# Designing a minibinder against thymidylate synthase, edit by edit

The target is a bacterial thymidylate synthase, possibly a single domain of it.

Target sequence: MQRPTLAAVVQISPDVVFRELDGGMVILNLAGGTYYGLDEVGTRAWTLIRDGGALRRVLEALQSEYDVAPSVLERDLLDLVGRLCEKGLASVSPDST

Starting binder, a minibinder of 85 residues: PEMTFEEALEKYKDDPEYKKIVKEAAKELGLEEEEEEEEEEIKRIVKIAVAAAMGVLKFNKKPINKSMKKEIIEFAKEVKEILEQ

Predicted complex (target, then binder):
Amino acid sequence: MQRPTLAAVVQISPDVVFRELDGGMVILNLAGGTYYGLDEVGTRAWTLIRDGGALRRVLEALQSEYDVAPSVLERDLLDLVGRLCEKGLASVSPDST
Amino acid sequence: PEMTFEEALEKYKDDPEYKKIVKEAAKELGLEEEEEEEEEEIKRIVKIAVAAAMGVLKFNKKPINKSMKKEIIEFAKEVKEILEQ
């Protein structure tokens, strides 16, 4: 699967169950029989995606909240989303044009 | 971290903290250890939910205190509810 762009809208798979735990996230993929964990930054990204999956907006929020180079956050966010889609935890669609 | 359900169950099966949390979750859900049919599948998913939550907390170097045990149990209840519809 190719890496998504910031024009993408991300949707959480209906087949996952997740919960925030002490700033991290546990995610069960009930369809695939695996679990995944996220650290604090990944958890914030997941939460922003759940609340509104437009990656441009998600990135802007992360960049305002973390003192990390903006290009590093962008790369890490796109890598995370690509991994989530590869694992069946999320899907992407293009932004409305 | 990433792990299959089978790997997670095997990793924690003898952990005393894990076994205590699973027992508490099963008790709150009214599950008996001796049931083999539909309850076995539910008991398995409860065990998986506890193992996954513990694994994530440990990987993120977070303590499993009383408040967090309650959160783990609530996660297991949520997972069971979704499985049952």

All structures here are computed models, and each reported effect on binding likewise comes from a computational interface score, not an experiment.

## 1. Lys20 to Glu

The first mutant changed Lys20, in the binder's second helix, to Glu. The edit is expected to make no real difference, and the starting design stayed the working design. Neither the old lysine nor the new glutamate held a lasting contact with the target. Reversing a charge probably mattered little here because the side chain sits away from the interface.

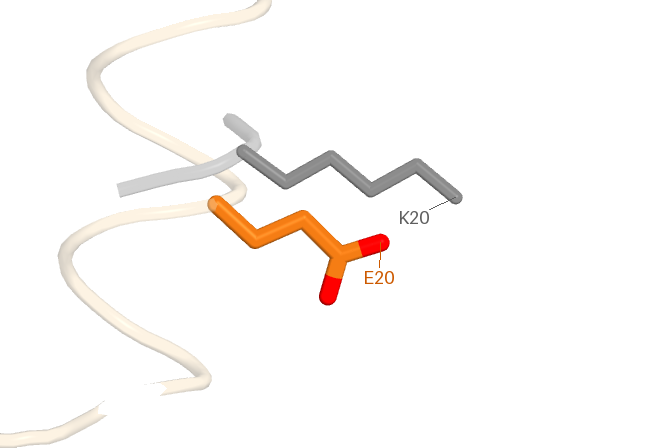
Close-up of binder Lys20 to Glu, with the old side chain in gray and the new one in orange; no target residue (blue) is close enough to be drawn. Here and below, any dashes link polar atoms that lie close in one sampled model; the description keeps to bonds found in a majority of the models.

## 2. Ile82 to Tyr

Ile82, in the binder's fourth helix, became Tyr. This mutant is expected to be a stronger binder than the starting design, and it became the working design. Ile82 had rested against the target's Val17 alone. Tyr82 kept that contact, added one with Leu30, and formed a side-chain hydrogen bond to the backbone of Pro14. A likely reason is that tyrosine pairs a broad aromatic ring with a polar group, so it can serve greasy and polar neighbors together.

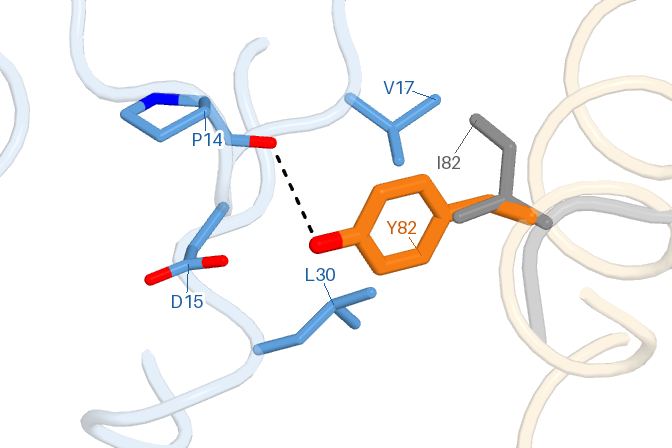
Close-up of binder Ile82 to Tyr, with target residues Pro14, Asp15, Val17 and Leu30.

## 3. Phe75 to Arg

Phe75, also in the fourth helix, was replaced by Arg. The edit is expected to hurt binding badly, so the working design kept its phenylalanine. Phe75 had touched five target residues: Val17, Phe18, Arg19, Val26 and Leu28. Arg75 kept only Arg19. Elsewhere, the salt bridge from binder Glu71 to Arg19 and Tyr82's hydrogen bond to Pro14 both disappeared. The probable cause is that a charged side chain is a poor substitute for an aromatic one among mostly hydrophobic neighbors, and its one remaining partner carries the same positive charge.

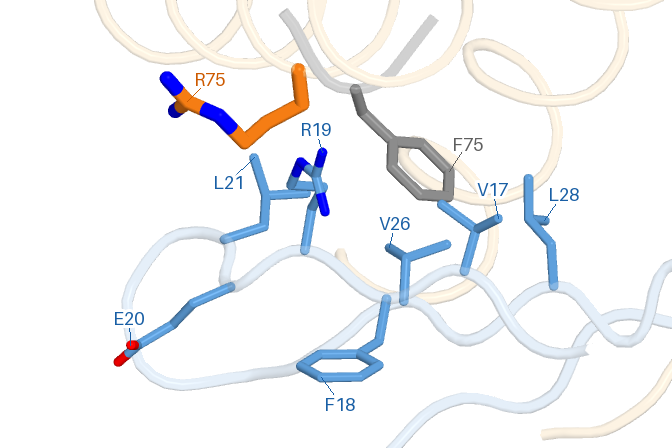
Close-up of binder Phe75 to Arg, with target residues including Val17, Phe18, Arg19, Val26 and Leu28.

## 4. Phe5 to Trp, Val56 to Ala, Met68 to Gln, Leu83 to Met

Four edits came together: Phe5 to Trp in helix 1, Val56 to Ala in helix 3, and Met68 to Gln and Leu83 to Met in helix 4. The mutant is expected to be a weaker binder, and the working design did not change.

Trp5 kept all of Phe5's contacts, with Leu28, Leu30, Gly33 and Thr34, and gained a side-chain hydrogen bond to the backbone of Thr34. Met83 settled against Leu30. Against that, Ala56 held on to Val26 but lost Tyr35 and Gly37, and Gln68 lost Leu21 while keeping Asp22. The smaller side chain at 56 may have cost useful contact, but the four effects cannot be separated.

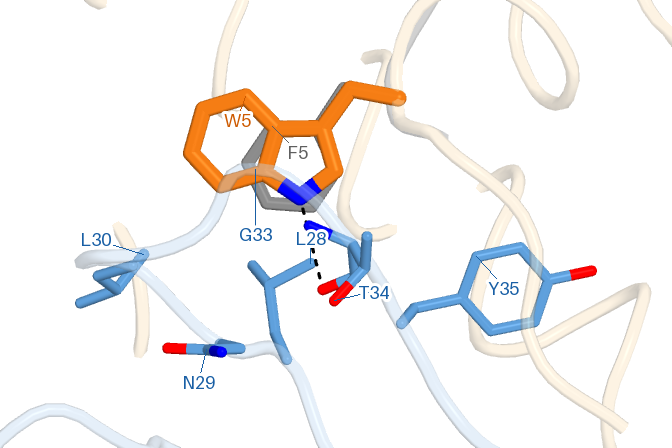
Close-up of binder Phe5 to Trp, with target residues including Leu28, Leu30, Gly33 and Thr34.

## 5. Phe5 to Met, Ala52 to Gly, Lys62 to His, Pro63 to Arg

This mutant combined Phe5 to Met in helix 1, Ala52 to Gly in helix 3, and Lys62 to His and Pro63 to Arg in a loop. Together they are expected to hurt binding badly, and none was carried forward.

Met5 kept Leu28, Leu30 and Gly33 but lost Thr34. Gly52 was left with only slight contact with Tyr35, which Ala52 had met properly. His62 formed hydrogen bonds with Asp22, yet the salt bridge from Lys62 to the target's Glu40 was gone. Arg63 lost even the light contact proline had with Asp22. Lost charge pairing at 62 may have contributed, though no single edit can be blamed.

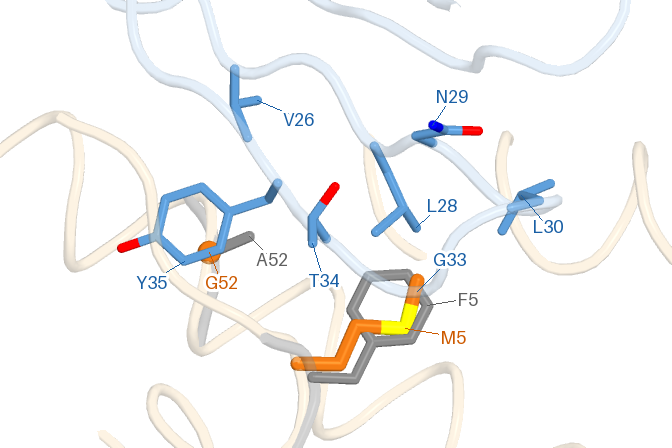
Close-up of binder Phe5 to Met and Ala52 to Gly, with target residues including Val26, Leu28, Gly33, Thr34 and Tyr35.

## 6. Glu78 to Asp

Glu78, in helix 4, was shortened to Asp. Binding is expected to be essentially unchanged, and the working design kept Glu78. Both side chains formed a salt bridge with the target's Arg19, although the shorter one gave up some packing against it. The negative charge, retained in both, is probably what matters most here.

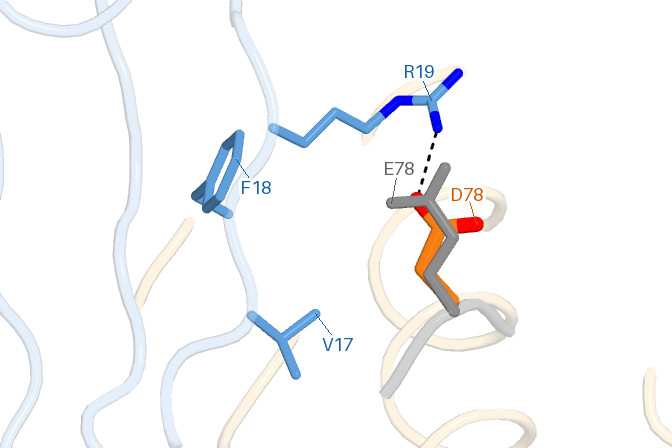
Close-up of binder Glu78 to Asp, with target residues Val17, Phe18 and Arg19.

## 7. Pro1 to Phe, Phe5 to Leu, Val56 to Ile, Met68 to Leu

The next mutant carried Pro1 to Phe at the start of the chain, Phe5 to Leu in helix 1, Val56 to Ile in helix 3 and Met68 to Leu in helix 4. It is expected to be a much weaker binder, so the working design stood.

Many contacts survived. Phe1 kept its backbone hydrogen bond with Gly37 and moved onto Tyr35, while Ile56 touched the same three residues as valine. Leu5 exchanged Leu30 for Tyr35, and Leu68 lost Leu21. Away from the edits, Asn60 lost its hydrogen bond to the backbone of Leu38, and Lys62 its salt bridge with Glu40. Those polar losses may account for part of the drop, but the contacts do not show which edit caused them.

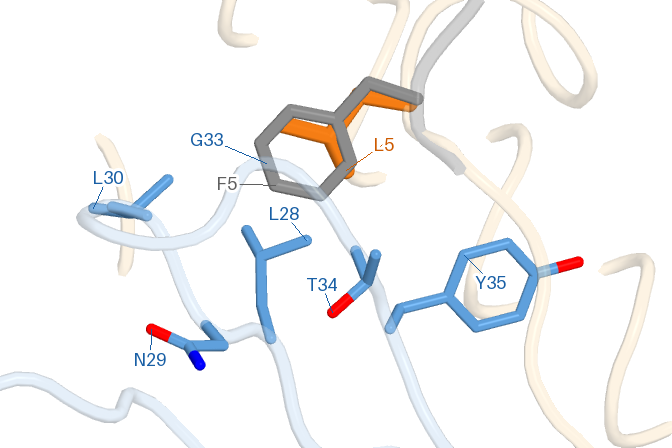
Close-up of binder Phe5 to Leu, with target residues including Leu28, Leu30, Gly33, Thr34 and Tyr35.

## 8. Tyr82 to His

Tyr82, gained earlier in helix 4, was changed to His. The mutant is expected to bind about as well as the working design, which kept its tyrosine. Histidine reproduced every listed contact: the side-chain hydrogen bond to the backbone of Pro14 and the packing against Val17 and Leu30. Both residues are aromatic and able to hydrogen bond, which probably explains why they were interchangeable.

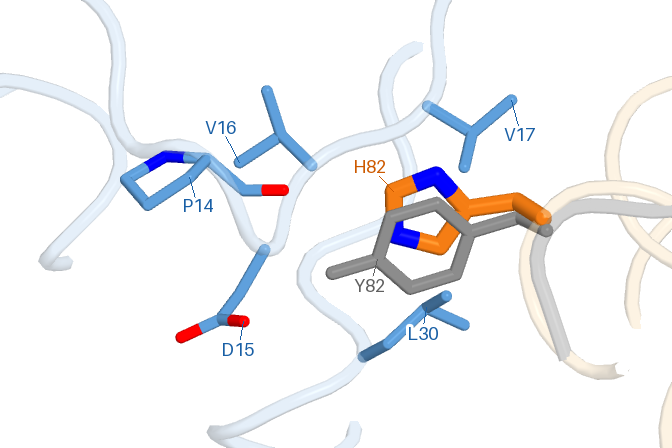
Close-up of binder Tyr82 to His, with target residues including Pro14, Val17 and Leu30.

## 9. Pro1 to His, Met3 to Phe, Glu78 to Trp, Tyr82 to Ile

Here Pro1 became His, Met3 in the first strand became Phe, and in helix 4 Glu78 became Trp and Tyr82 returned to Ile. The group is expected to hurt binding, and the working design remained in place.

His1 lost the backbone hydrogen bond with Gly37. Phe3 kept methionine's contacts with Tyr35. Trp78 leaned on Val17 and Phe18 but could not replace the salt bridge with Arg19, and Ile82 was back to Val17 alone. The return to isoleucine probably contributed, since the opposite edit was expected to help when tested alone; the other shares are unknown.

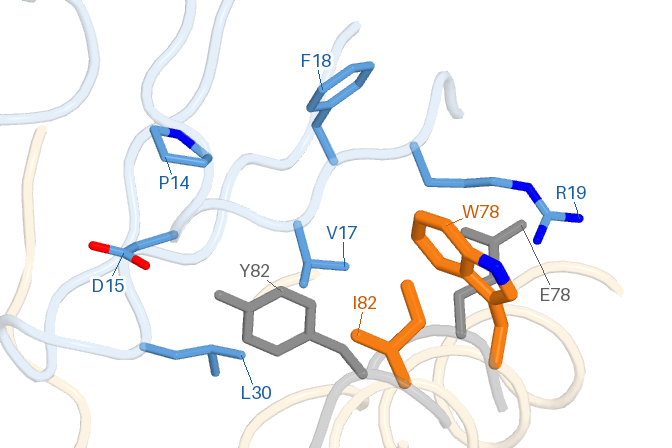
Close-up of binder Glu78 to Trp and Tyr82 to Ile, with target residues including Pro14, Val17, Phe18, Arg19 and Leu30.

## 10. Ala52 to Leu

Ala52, in helix 3, was enlarged to Leu. No meaningful change in binding is expected, and alanine stayed in the working design. Both side chains rested against the target's Tyr35. The differences lay elsewhere: Pro1 and Met3 lost their backbone hydrogen bonds, with Gly37 and Tyr35, while Asn60 reached Asp39, Leu83 reached Leu30, and Tyr82 gained a hydrogen bond to the backbone of Asp15. These gains and losses may roughly cancel.

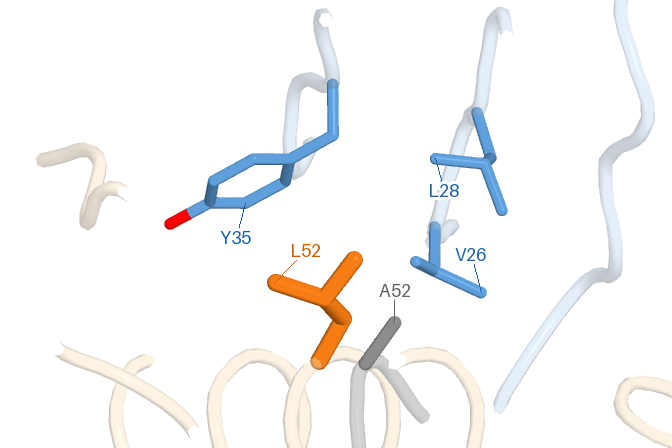
Close-up of binder Ala52 to Leu, with target residues Val26, Leu28 and Tyr35.

## 11. Phe5 to Leu, Ala49 to Ser, Val56 to Met, Val79 to Gln

This mutant joined Phe5 to Leu in helix 1, Ala49 to Ser and Val56 to Met in helix 3, and Val79 to Gln in helix 4. It is expected to be a weaker binder, and the working design carried on unchanged.

Leu5 lost Leu28, Leu30 and its backbone hydrogen bond with Gly33. Ser49, like alanine, made only slight contact with Leu28. Met56 reached more residues, adding Leu21, Gly24 and Met25, but left Tyr35. Gln79 kept Val17 and lost Leu28. Putting a polar side chain at 79, beside hydrophobic residues, may have been part of the problem, though the edits were never separated.

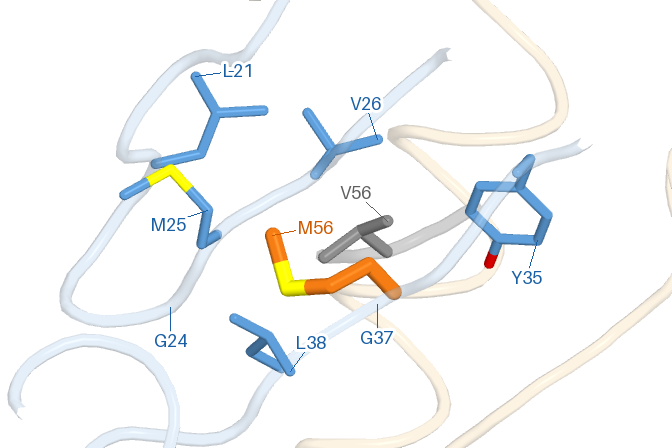
Close-up of binder Val56 to Met, with target residues including Leu21, Gly24, Met25, Val26 and Gly37.

## 12. Pro1 to Ser

Pro1, in the loop that opens the chain, was changed to Ser. The edit is expected to help, and Ser1 entered the working design. Proline had both packed against the target's Gly37 and shared a backbone hydrogen bond with it. Serine kept the hydrogen bond and lost the packing. The contacts therefore do not explain the gain; they show only that proline's extra contact was dispensable.

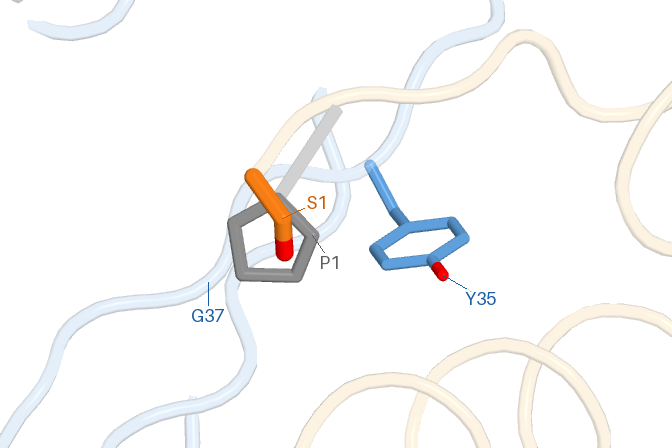
Close-up of binder Pro1 to Ser, with target residues Tyr35 and Gly37.

## 13. Ala8 to Gly, Ile48 to Leu, Val56 to Ile, Leu57 to His

Four edits arrived together: Ala8 to Gly in helix 1, and Ile48 to Leu, Val56 to Ile and Leu57 to His in helix 3. The mutant is expected to bind far more weakly, and the working design was kept.

Gly8 had only a slight hold on Tyr35. Leu48 kept Leu28 and added Tyr35, Ile56 lost Tyr35, and His57 swapped Leu21 for Asp22. Phe5 also lost Leu28, and Asn60 its hydrogen bond to the backbone of Leu38. Replacing hydrophobic Leu57 with a more polar residue may have hurt, but the combination hides each edit's share.

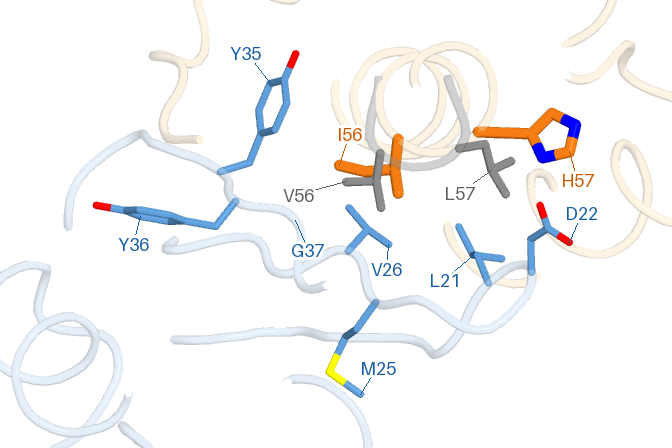
Close-up of binder Val56 to Ile and Leu57 to His, with target residues including Leu21, Asp22, Val26, Tyr35 and Gly37.

## 14. Phe5 to Asn

Phe5, in helix 1, was changed to Asn with nothing else altered. The mutant is expected to be a weaker binder, so phenylalanine stayed. Asn5 kept the backbone hydrogen bond with Gly33 and added one from its side chain to the backbone of the same residue. It still touched Gly33 and Thr34, but Leu28 and Leu30 were lost. A small polar side chain probably cannot repay the hydrophobic contact that the aromatic ring supplied.

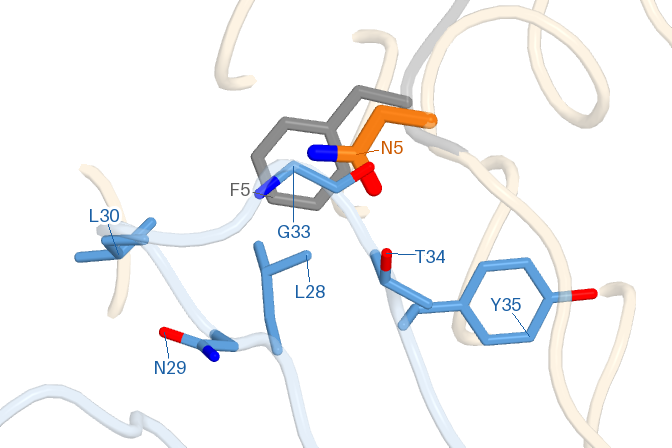
Close-up of binder Phe5 to Asn, with target residues including Leu28, Leu30, Gly33 and Thr34.

## 15. Met3 to Gly, Gly55 to Asp, Met68 to Ile, Glu78 to Asp

This mutant combined Met3 to Gly in the first strand, Gly55 to Asp in helix 3, and Met68 to Ile and Glu78 to Asp in helix 4. Together they are expected to help, and all four joined the working design.

Gly3 gave up its side-chain contact with Tyr35 but kept the backbone hydrogen bond. Asp55 gained packing and a hydrogen bond with Tyr35, where glycine had offered little. Ile68 kept Asp22 and lost Leu21, and Asp78 kept the salt bridge with Arg19. The new polar contact at 55 is one possible source of the gain, but this mutant alone cannot confirm it.

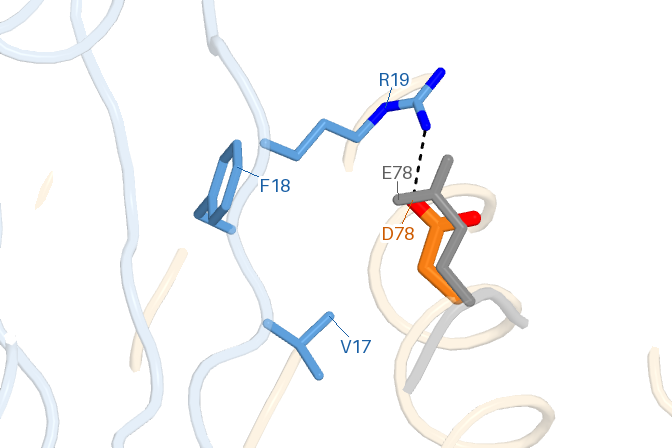
Close-up of binder Glu78 to Asp, with target residues Val17, Phe18 and Arg19.

## 16. Ala49 to Met

Ala49, in helix 3, was enlarged to Met. The edit is expected to hurt, and the working design retained alanine. Met49 made firm contact with Leu28, which alanine had only grazed. Meanwhile Ile48 lost Leu28, Glu74 lost Arg19 and Val79 lost Val17. The bulkier side chain may have crowded its neighbors, costing more contact than it added.

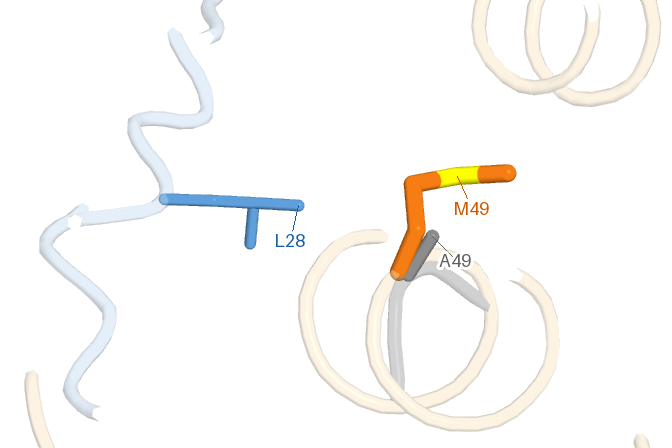
Close-up of binder Ala49 to Met, with target residue Leu28.

## 17. Asp55 to Ala

Asp55, recently introduced in helix 3, was changed to Ala. Binding is expected to stay about the same, and aspartate remained in the working design. Alanine lost the hydrogen bond to Tyr35 but still rested against it. That hydrogen bond therefore probably adds little, and is unlikely to account for much of the earlier four-edit gain.

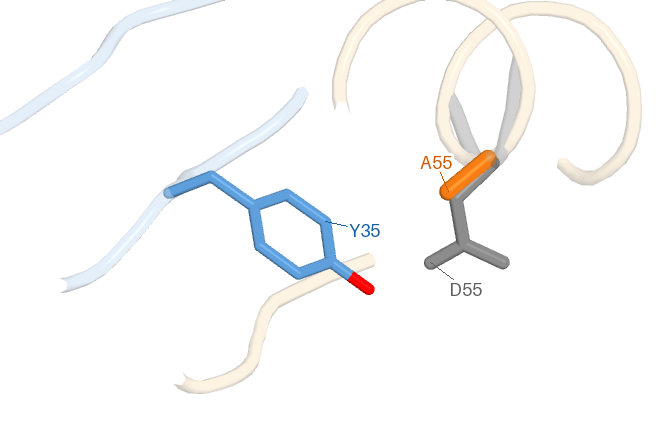
Close-up of binder Asp55 to Ala, with target residue Tyr35.

## The final design

The best design overall was the mutant from trial 15, which also carries Tyr82 and Ser1 from earlier trials. It is expected to be a much stronger binder than the starting design.

Final binder sequence: SEGTFEEALEKYKDDPEYKKIVKEAAKELGLEEEEEEEEEEIKRIVKIAVAAAMDVLKFNKKPINKSIKKEIIEFAKDVKEYLEQ

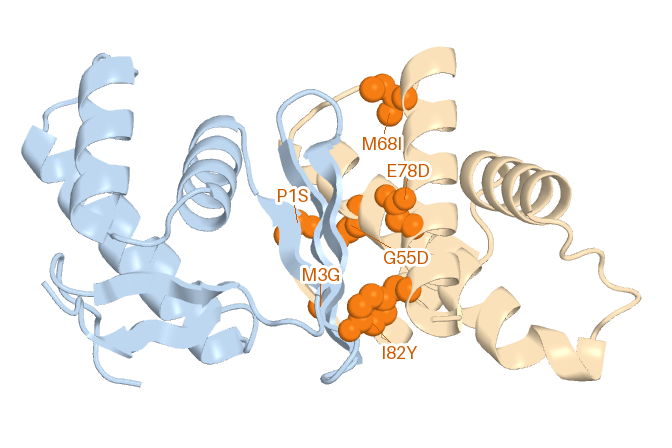
The whole final complex, with the target in pale blue, the binder in pale orange, and the side chains that differ from the start shown as orange spheres.

## What this target wants from a binder

The predictions favor a hydrophobic core ringed by matched charges and hydrogen bonds. Two phenylalanines anchor that core. Position 75 favors a large aromatic side chain against Val17, Phe18, Val26 and Leu28, and a positive charge there is best avoided. Position 5 favors phenylalanine against Leu28 and Leu30. Asparagine was predicted to hurt on its own; tryptophan, methionine and leucine appeared only in weaker groups, so the case against them is less certain.

Position 82 favors an aromatic residue that can also hydrogen bond: tyrosine and histidine were predicted to be equivalent, and tyrosine better than isoleucine. Position 78 favors a negative charge facing Arg19, supplied equally well by aspartate or glutamate.

Size matters along helix 3, though not uniformly. Position 49 favors small alanine over methionine, while 52 tolerates either alanine or leucine, and 55 either aspartate or alanine. Valine at 56 and leucine at 57 look worth keeping, but their replacements were tested only in groups.

At the chain's start, serine is favored over proline at position 1, for reasons the contacts leave open. Glycine at 3 and isoleucine at 68 came with a predicted gain, but their own shares are unknown. Position 20, away from the interface, appears free to vary.

The broader lesson is to avoid trading hydrophobic contact for a lone polar one, and to judge a new contact by what its neighbors lose.